User: A lone tyrosine sits among the aliphatic and charged side chains of a site on the DUF3717 domain-containing protein from Alcaligenaceae. How does this 94-residue minibinder meet it?

Target: MDTPITLPELEQAINYWRHRAPSQGDESRLCAQAAALATPYALMIIGHRRDITPAELSQAARAAYQAWLDSRK

Starting design: NEEEREEEREEARGEPGESPEEYRRGKEPILLLVDLLRVMENGPDAAEYAEPAAIVELALSFLFERSPDLVRFAERKPKAREILERIRAKDAAQ

Modelled complex:
């Protein structure tokens, strides 16, 4: 699957996983899926990118993004 | 933290006269990047996330360097202002 992913789509995927983070303890935690997506999101901003392909994502980031897409059905 | 959630919801709503595209290109990324950076730096897994946190901070620095409007926006948001001031202090030290 080579459909480009836009910056807003990454934002939505990150926010999806942020709300699924564990709420144990007194401190917020960032789940691994949100952390894996944060890097490509920030790099897109630094590089003036409007989109990125799934192939450019790490395996973890790609899986986290796909799971968000699947949750939308 | 209900006051914080309501403030974030109101802040996510664009300014009067601002297009949704303008809001999404600058202000929404700032709010998200700030939240990510704070959680990565202050959470129990901070050492694990040091590399992504540095990249997130660099993205914020990039946004602030290119847009006075984004700097003014960040100055009005307590969490973002703390990070803006840290970036400024680093720049002044060089």
């Amino acid at each position: 699957m080579d459909t480009p992913i836009t910056l807003p789509e990454l934002e939505q995927a990150i926010n999806y996983w942020r709300h699924r983070a564990p709420s144990q303890g007194d401190e917020s935690r960032l789940c691994a899926q949100a952390a894996a997506l944060a890097t490509p999101y920030a790099l897109m901003i630094i590089g003036h990118r409007r989109d990125i392909t799934p192939a450019e994502l790490s395996q973890a980031a790609r899986a986290a993004y796909q799971a968000w897409l699947d949750s939308r059905k | 933290n209900e006051e914080e959630r309501e403030e974030e919801r109101e802040e996510a709503r664009g300014e009067p006269g601002e297009s949704p595209e303008e809001y999404r290109r600058g202000k929404e990324p700032i709010l998200l990047l700030v939240d990510l950076l704070r959680v990565m730096e202050n959470g129990p897994d901070a050492a694990e996330y040091a590399e992504p946190a540095a990249i997130v901070e660099l993205a914020l620095s990039f946004l602030f360097e290119r847009s006075p409007d984004l700097v003014r926006f960040a100055e009005r948001k307590p969490k973002a202002r703390e990070i803006l001031e840290r970036i400024r202090a680093k720049d002044a030290a060089q």

Advisor: Every structure and binding effect described here is inferred by computation, not measured. The binder's second helix lays Leu32 and Leu36 against target Ile14 and Arg18, with Leu32 also reaching that tyrosine, Tyr41. Its third helix covers target Ala42, Leu43, Ile45 and Ile46.

User: What does E28R do in the first trial?

Advisor: It is predicted to be helpful. Binder Glu28 sits close to target Glu11, pairing like charges, whereas Arg28 forms a salt bridge with it. Turning repulsion into attraction probably explains the gain, and binder Tyr49 also picks up contacts with target Leu30 and Ala32. This becomes the best design so far.

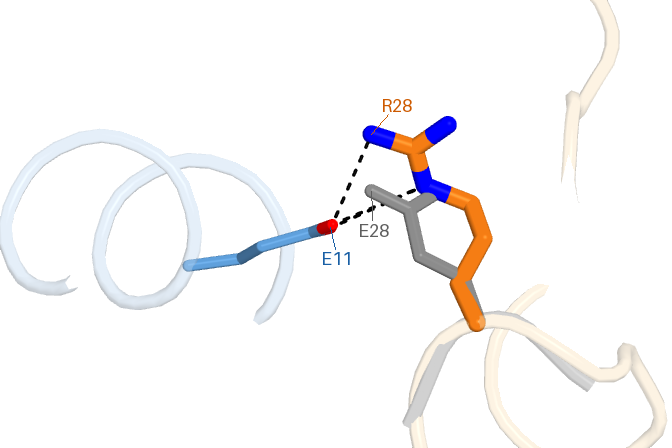
E28R beside target Glu11, with the old side chain gray, the new one orange and the target's residues blue. The close-ups each come from a single predicted structure, whose polar contacts are dashed; the text follows the consensus of the predictions, so the two can differ.

User: What about adding R24H and A59F?

Advisor: That variant ranks far lower and has no reliable pose. Before the change, binder Arg24 touches target Leu7 and hydrogen-bonds to the backbone of Arg49, while binder Ala59 nestles against target Ala42, Ile45 and Ile46. Phenylalanine may be too big there, but either mutation could be responsible.

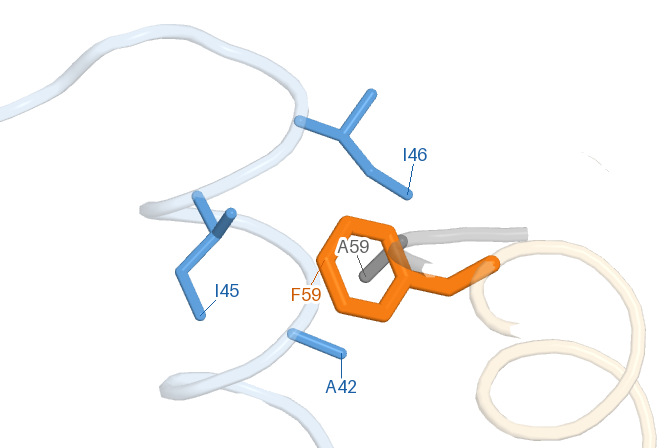
A59F with target Ala42, Ile45 and Ile46.

User: And Y23T with A59L?

Advisor: The pair is expected to reduce affinity sharply, and the binder cannot be placed with confidence. Threonine removes binder Tyr23's ring, which lies against target Leu7 and Pro8, and probably its hydrogen bonds to target Glu11 and Tyr41. Leucine may crowd position 59, though the effects are not separated.

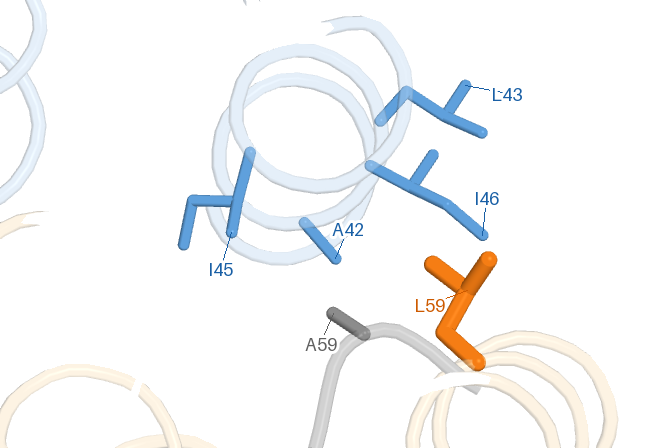
A59L with target Ala42, Leu43, Ile45 and Ile46.

User: How do V39F and P44W fare?

Advisor: Together they are predicted to be very harmful, leaving no dependable pose. Binder Val39 rests on target Arg29 and Leu30, and binder Pro44 on target Glu27 and Arg29. Large aromatic rings may not fit against this target loop.

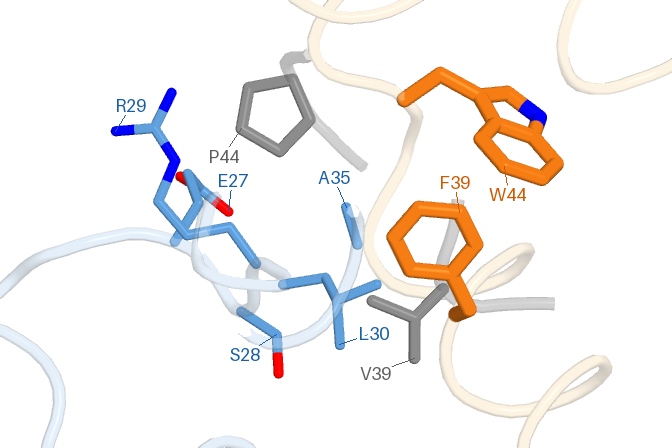
V39F and P44W laid onto the earlier design's pose, near target Glu27, Arg29 and Leu30.

User: What happens with L58A and R66N?

Advisor: They are predicted to be harmless, but bring no gain and are not kept. Shortening binder Leu58 leaves only a graze of target Ile46, and Asn66 loses Arg66's faint contact with target His48. Neither contact appears to contribute much in this design.

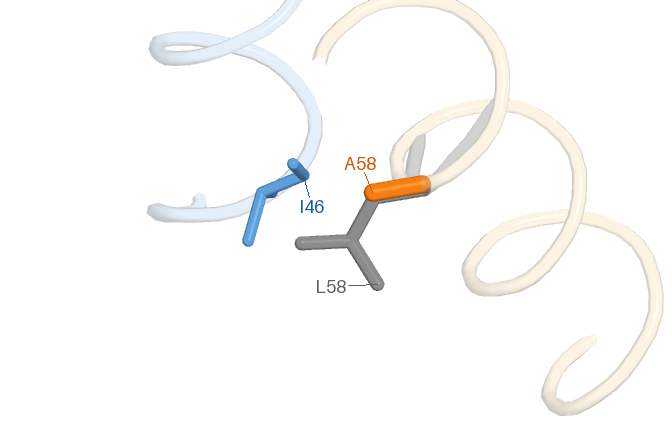
L58A beside target Ile46.

User: What does P44W do alone?

Advisor: It is expected to give a much weaker binder. Proline's fit against target Glu27 and Arg29 gives way to an uncertain pose, so this mutation is damaging even without V39F. Tryptophan may clash, or the binder's loop may need proline's rigidity.

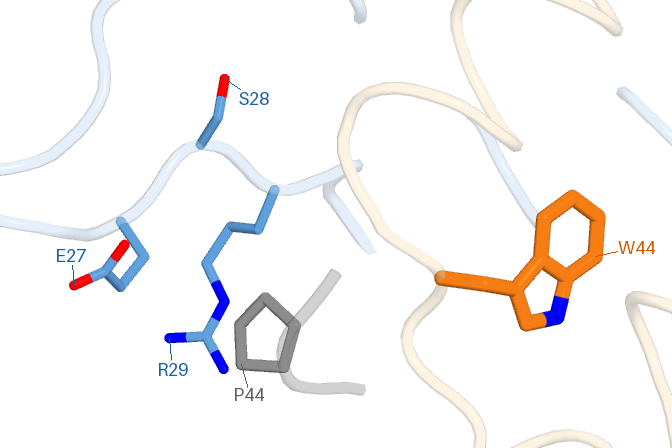
P44W laid onto the earlier design's pose, near target Glu27, Ser28 and Arg29.

User: And A59Y alone?

Advisor: It ranks far lower, with no convincing placement on the target. This trial isolates binder position 59, where alanine's methyl group meets target Ala42, Ile45 and Ile46. The helices probably approach too closely for a large side chain, which also fits the phenylalanine and leucine variants.

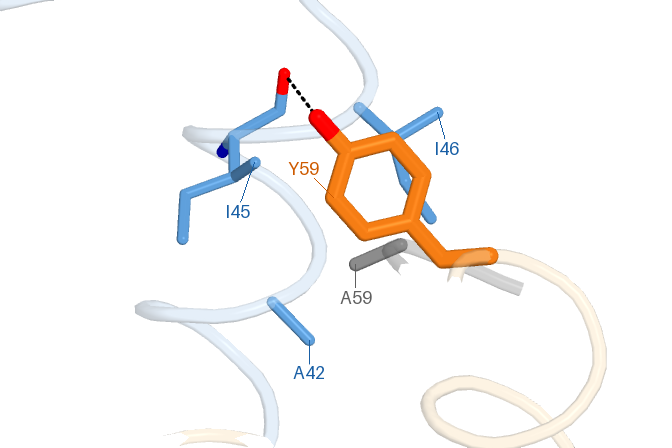
A59Y with target Ala42, Ile45 and Ile46.

User: What comes of V39E with F62K?

Advisor: This pair is expected to enhance affinity. Binder Glu39 gives up valine's contact with target Arg29, stays against Leu30 and adds a salt bridge to Arg18. Binder Lys62 only brushes target Ile46, where phenylalanine covered Ile45, Ile46 and His48. Meanwhile, binder Arg66 gains hydrogen bonds to the backbone of target Ile45 and Ile46, and binder Leu36 reaches target Ala38. The salt bridge is a plausible cause, but neither mutation is tested alone. Both join E28R in the best design so far.

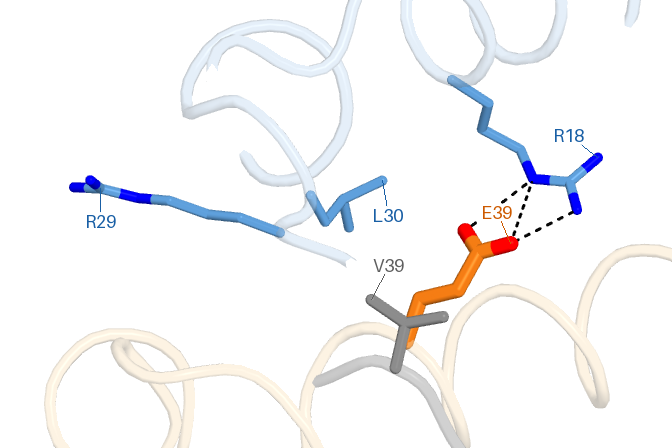
V39E with target Arg18, Arg29 and Leu30.

User: How does I55M compare with that design?

Advisor: It ranks about the same and is not kept. Methionine leans on target Leu43 as isoleucine does, suggesting that either hydrophobic shape serves. Elsewhere, binder Arg24 gains contact with target Pro8, while binder Leu36 loses target Ala38.

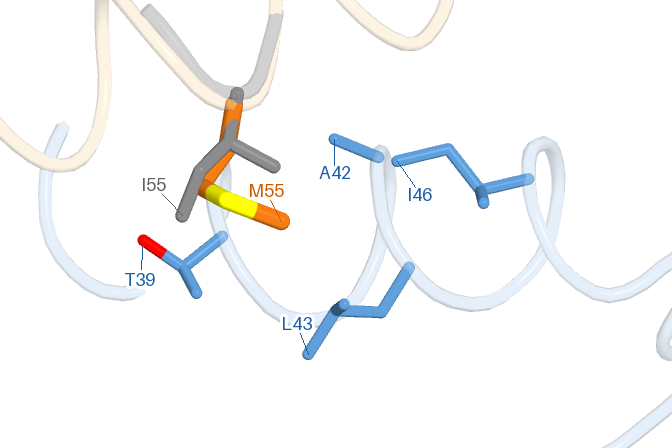
I55M with target Thr39, Ala42, Leu43 and Ile46.

User: What about L36D and I55Q?

Advisor: They are predicted to be severely harmful, and no trustworthy pose emerges. Binder Leu36 sits against target Ile14, Arg18 and Ala38, and binder Ile55 against target Leu43. Both replacements are polar, and burying aspartate's charge could be especially costly, though its share is unknown.

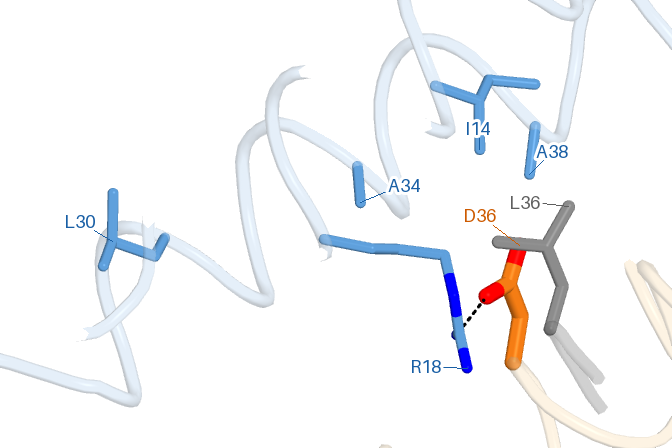
L36D with target Ile14, Arg18, Leu30 and Ala38.

User: And L36K?

Advisor: This variant is expected to be a far weaker binder. It adopts a different pose, with Lys36 skimming target Ile45 instead of filling leucine's place by Ile14, Arg18 and Ala38. A positive charge likely suits neither that greasy patch nor the neighboring arginine.

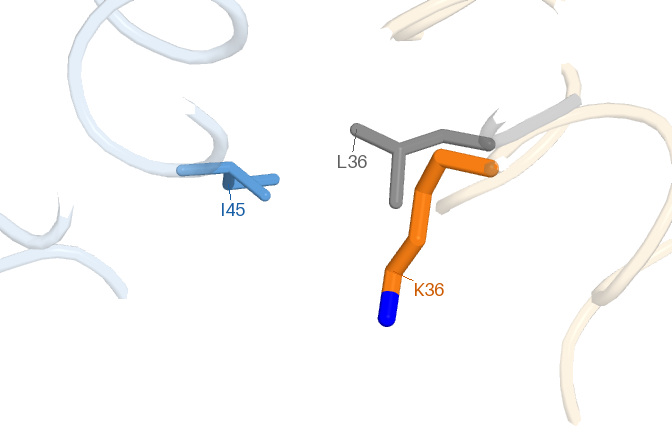
L36K near target Ile45, with the old binder laid onto the new pose.

User: What does L63A do?

Advisor: It is predicted to be harmless, though it is not carried forward. Binder Leu63 touches target Ile45 and alanine makes no lasting contact, so that interaction seems dispensable.

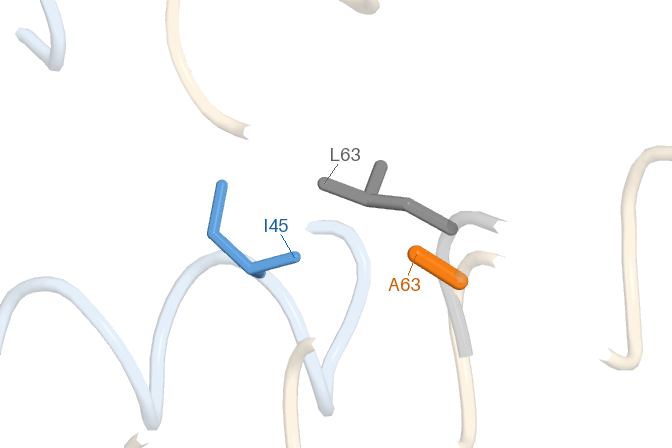
L63A beside target Ile45.

User: How about Y23L with R38D?

Advisor: The ranking is essentially unchanged, and neither is kept. In the best design so far, binder Tyr23 no longer holds a steady contact with the target. Nor do binder Arg38 or the replacements, which probably explains the indifference.

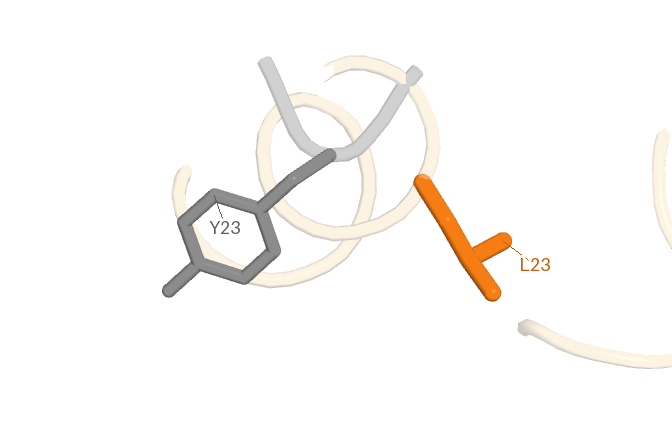
Y23L with the old binder laid onto the new pose and no target residue close enough to draw.

User: And I55L with P78E?

Advisor: They are expected to leave affinity about where it is, and are set aside. Binder Leu55 keeps the contact with target Leu43 and adds Thr39, to no evident benefit. Binder position 78 has no regular contact before or after.

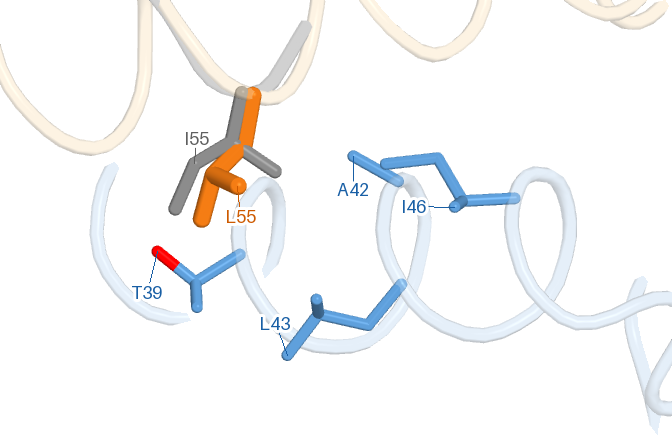
I55L with target Thr39, Ala42, Leu43 and Ile46.

User: What follows from L36W and A59M?

Advisor: The variant ranks far lower, without a credible pose. Both mutations enlarge closely fitted binder residues: Leu36 against target Ile14, Arg18 and Ala38, and Ala59 against target Ala42, Ile45 and Ile46. Overfilling either spot could explain it.

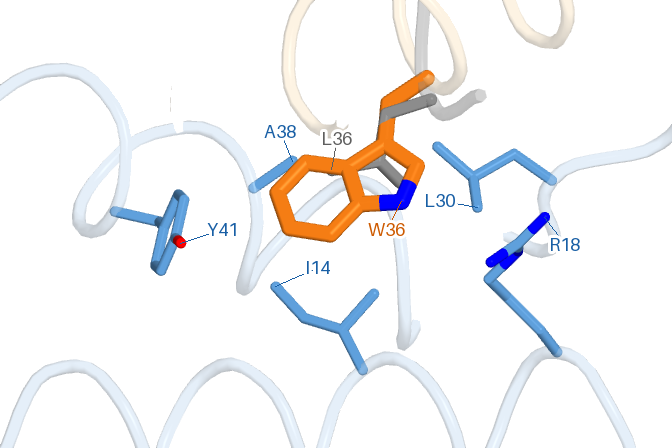
L36W with target Ile14, Arg18, Leu30, Ala38 and Tyr41.

User: What about Y49I with R66M?

Advisor: This combination is predicted to be harmful. Binder Tyr49 hydrogen-bonds to the backbone of target Leu30 and Ala32 and rests on Leu30 and Ala35, all of which isoleucine loses. Binder Met66 still touches target His48, but lacks arginine's hydrogen bonds to it and to the backbone of Ile45 and Ile46. Either loss could matter.

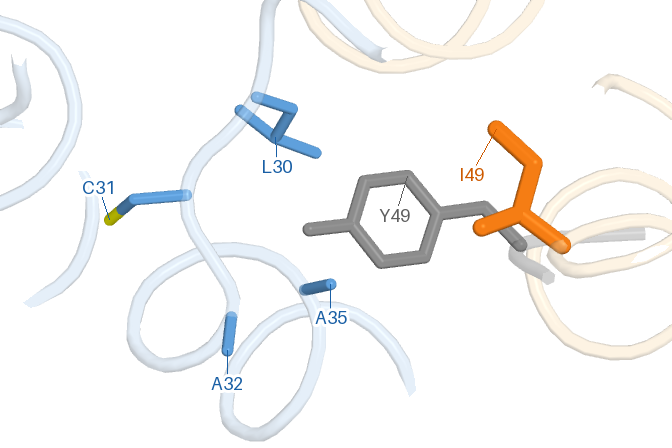
Y49I with target Leu30, Cys31, Ala32 and Ala35.

User: And Y49I by itself?

Advisor: It too is expected to reduce affinity, so tyrosine stays. Isoleucine only grazes target Ala35, apparently lacking both the reach and the hydroxyl needed to engage the backbone of Leu30 and Ala32. Whether R66M has a cost of its own remains open.

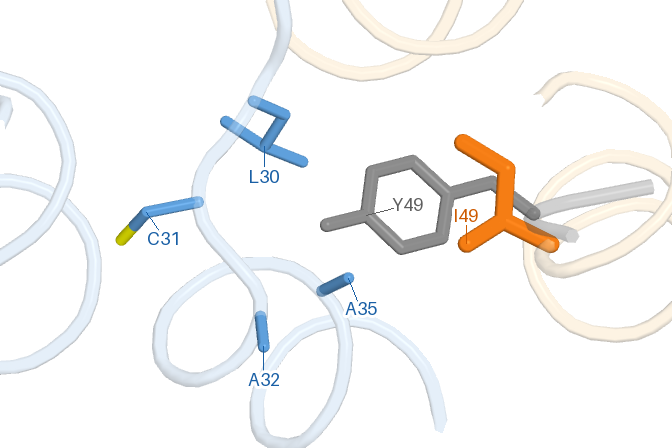
Y49I alone, with target Leu30, Cys31, Ala32 and Ala35.

User: What does P29A do?

Advisor: It ranks higher and enters the best design so far. Binder Pro29 lightly touches target Glu11, Tyr41 and Ile45, and alanine just brushes Tyr41 and Ile45, so these contacts do not explain the gain. Removing a proline may let the second helix settle, and binder Met40 does gain contact with target Ala35.

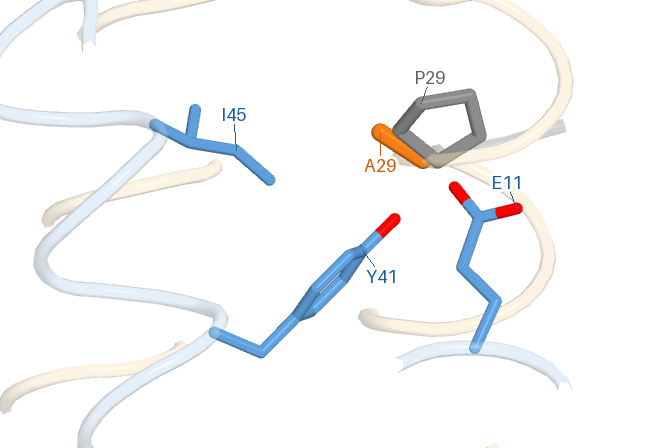
P29A with target Glu11, Tyr41 and Ile45.

User: How do D69R and K77R fare?

Advisor: They are predicted to be harmless but no improvement, and are not kept. Neither binder position steadily engages the target before or after. Binder Leu33 loses its contact with target Ile45 at no apparent cost.

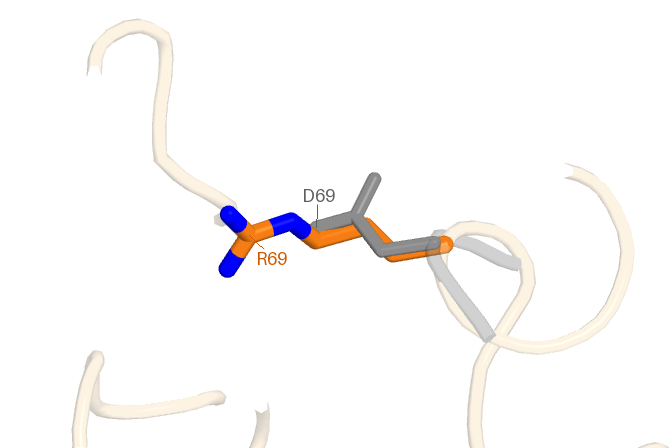
D69R, with no target residue close enough to draw.

User: Which design is best overall?

Advisor: The one carrying E28R, P29A, V39E and F62K. It ranks far higher than the start, and its interface is predicted with confidence.

Its sequence: NEEEREEEREEARGEPGESPEEYRRGKRAILLLVDLLREMENGPDAAEYAEPAAIVELALSKLFERSPDLVRFAERKPKAREILERIRAKDAAQ

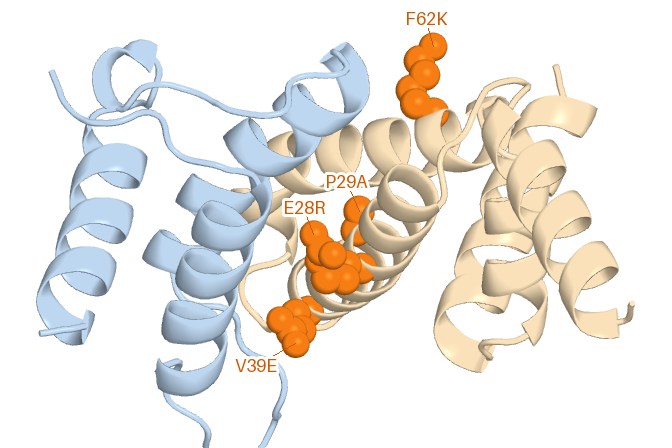
The whole final complex, with the target pale blue, the binder pale orange and side chains that differ from the start as orange spheres.

User: What does this target want from a binder?

Advisor: The predictions favor a hydrophobic center bordered by complementary charges. Binder Leu32, Leu33 and Leu36 cover the target surface around Ile14, Ala38 and Tyr41, and a small Ala59 fits against target Ala42, Ile45 and Ile46. Around them, binder Arg28 pairs with target Glu11, binder Asp35 and Glu39 with target Arg18, and binder Asp45 with target Arg29.

They also favor tyrosine at binder position 49 to reach the target's backbone, proline at 44, and alanine over proline at 29. Binder Arg66 adds backbone hydrogen bonds of uncertain worth. Binder position 55 accepts isoleucine, leucine or methionine, while 58 and 63 tolerate alanine.

On the binder, the predictions argue against a negative charge at 28, bulk at 59, tryptophan at 44, losing the tyrosine at 49, and a charge, or possibly a large ring, at 36.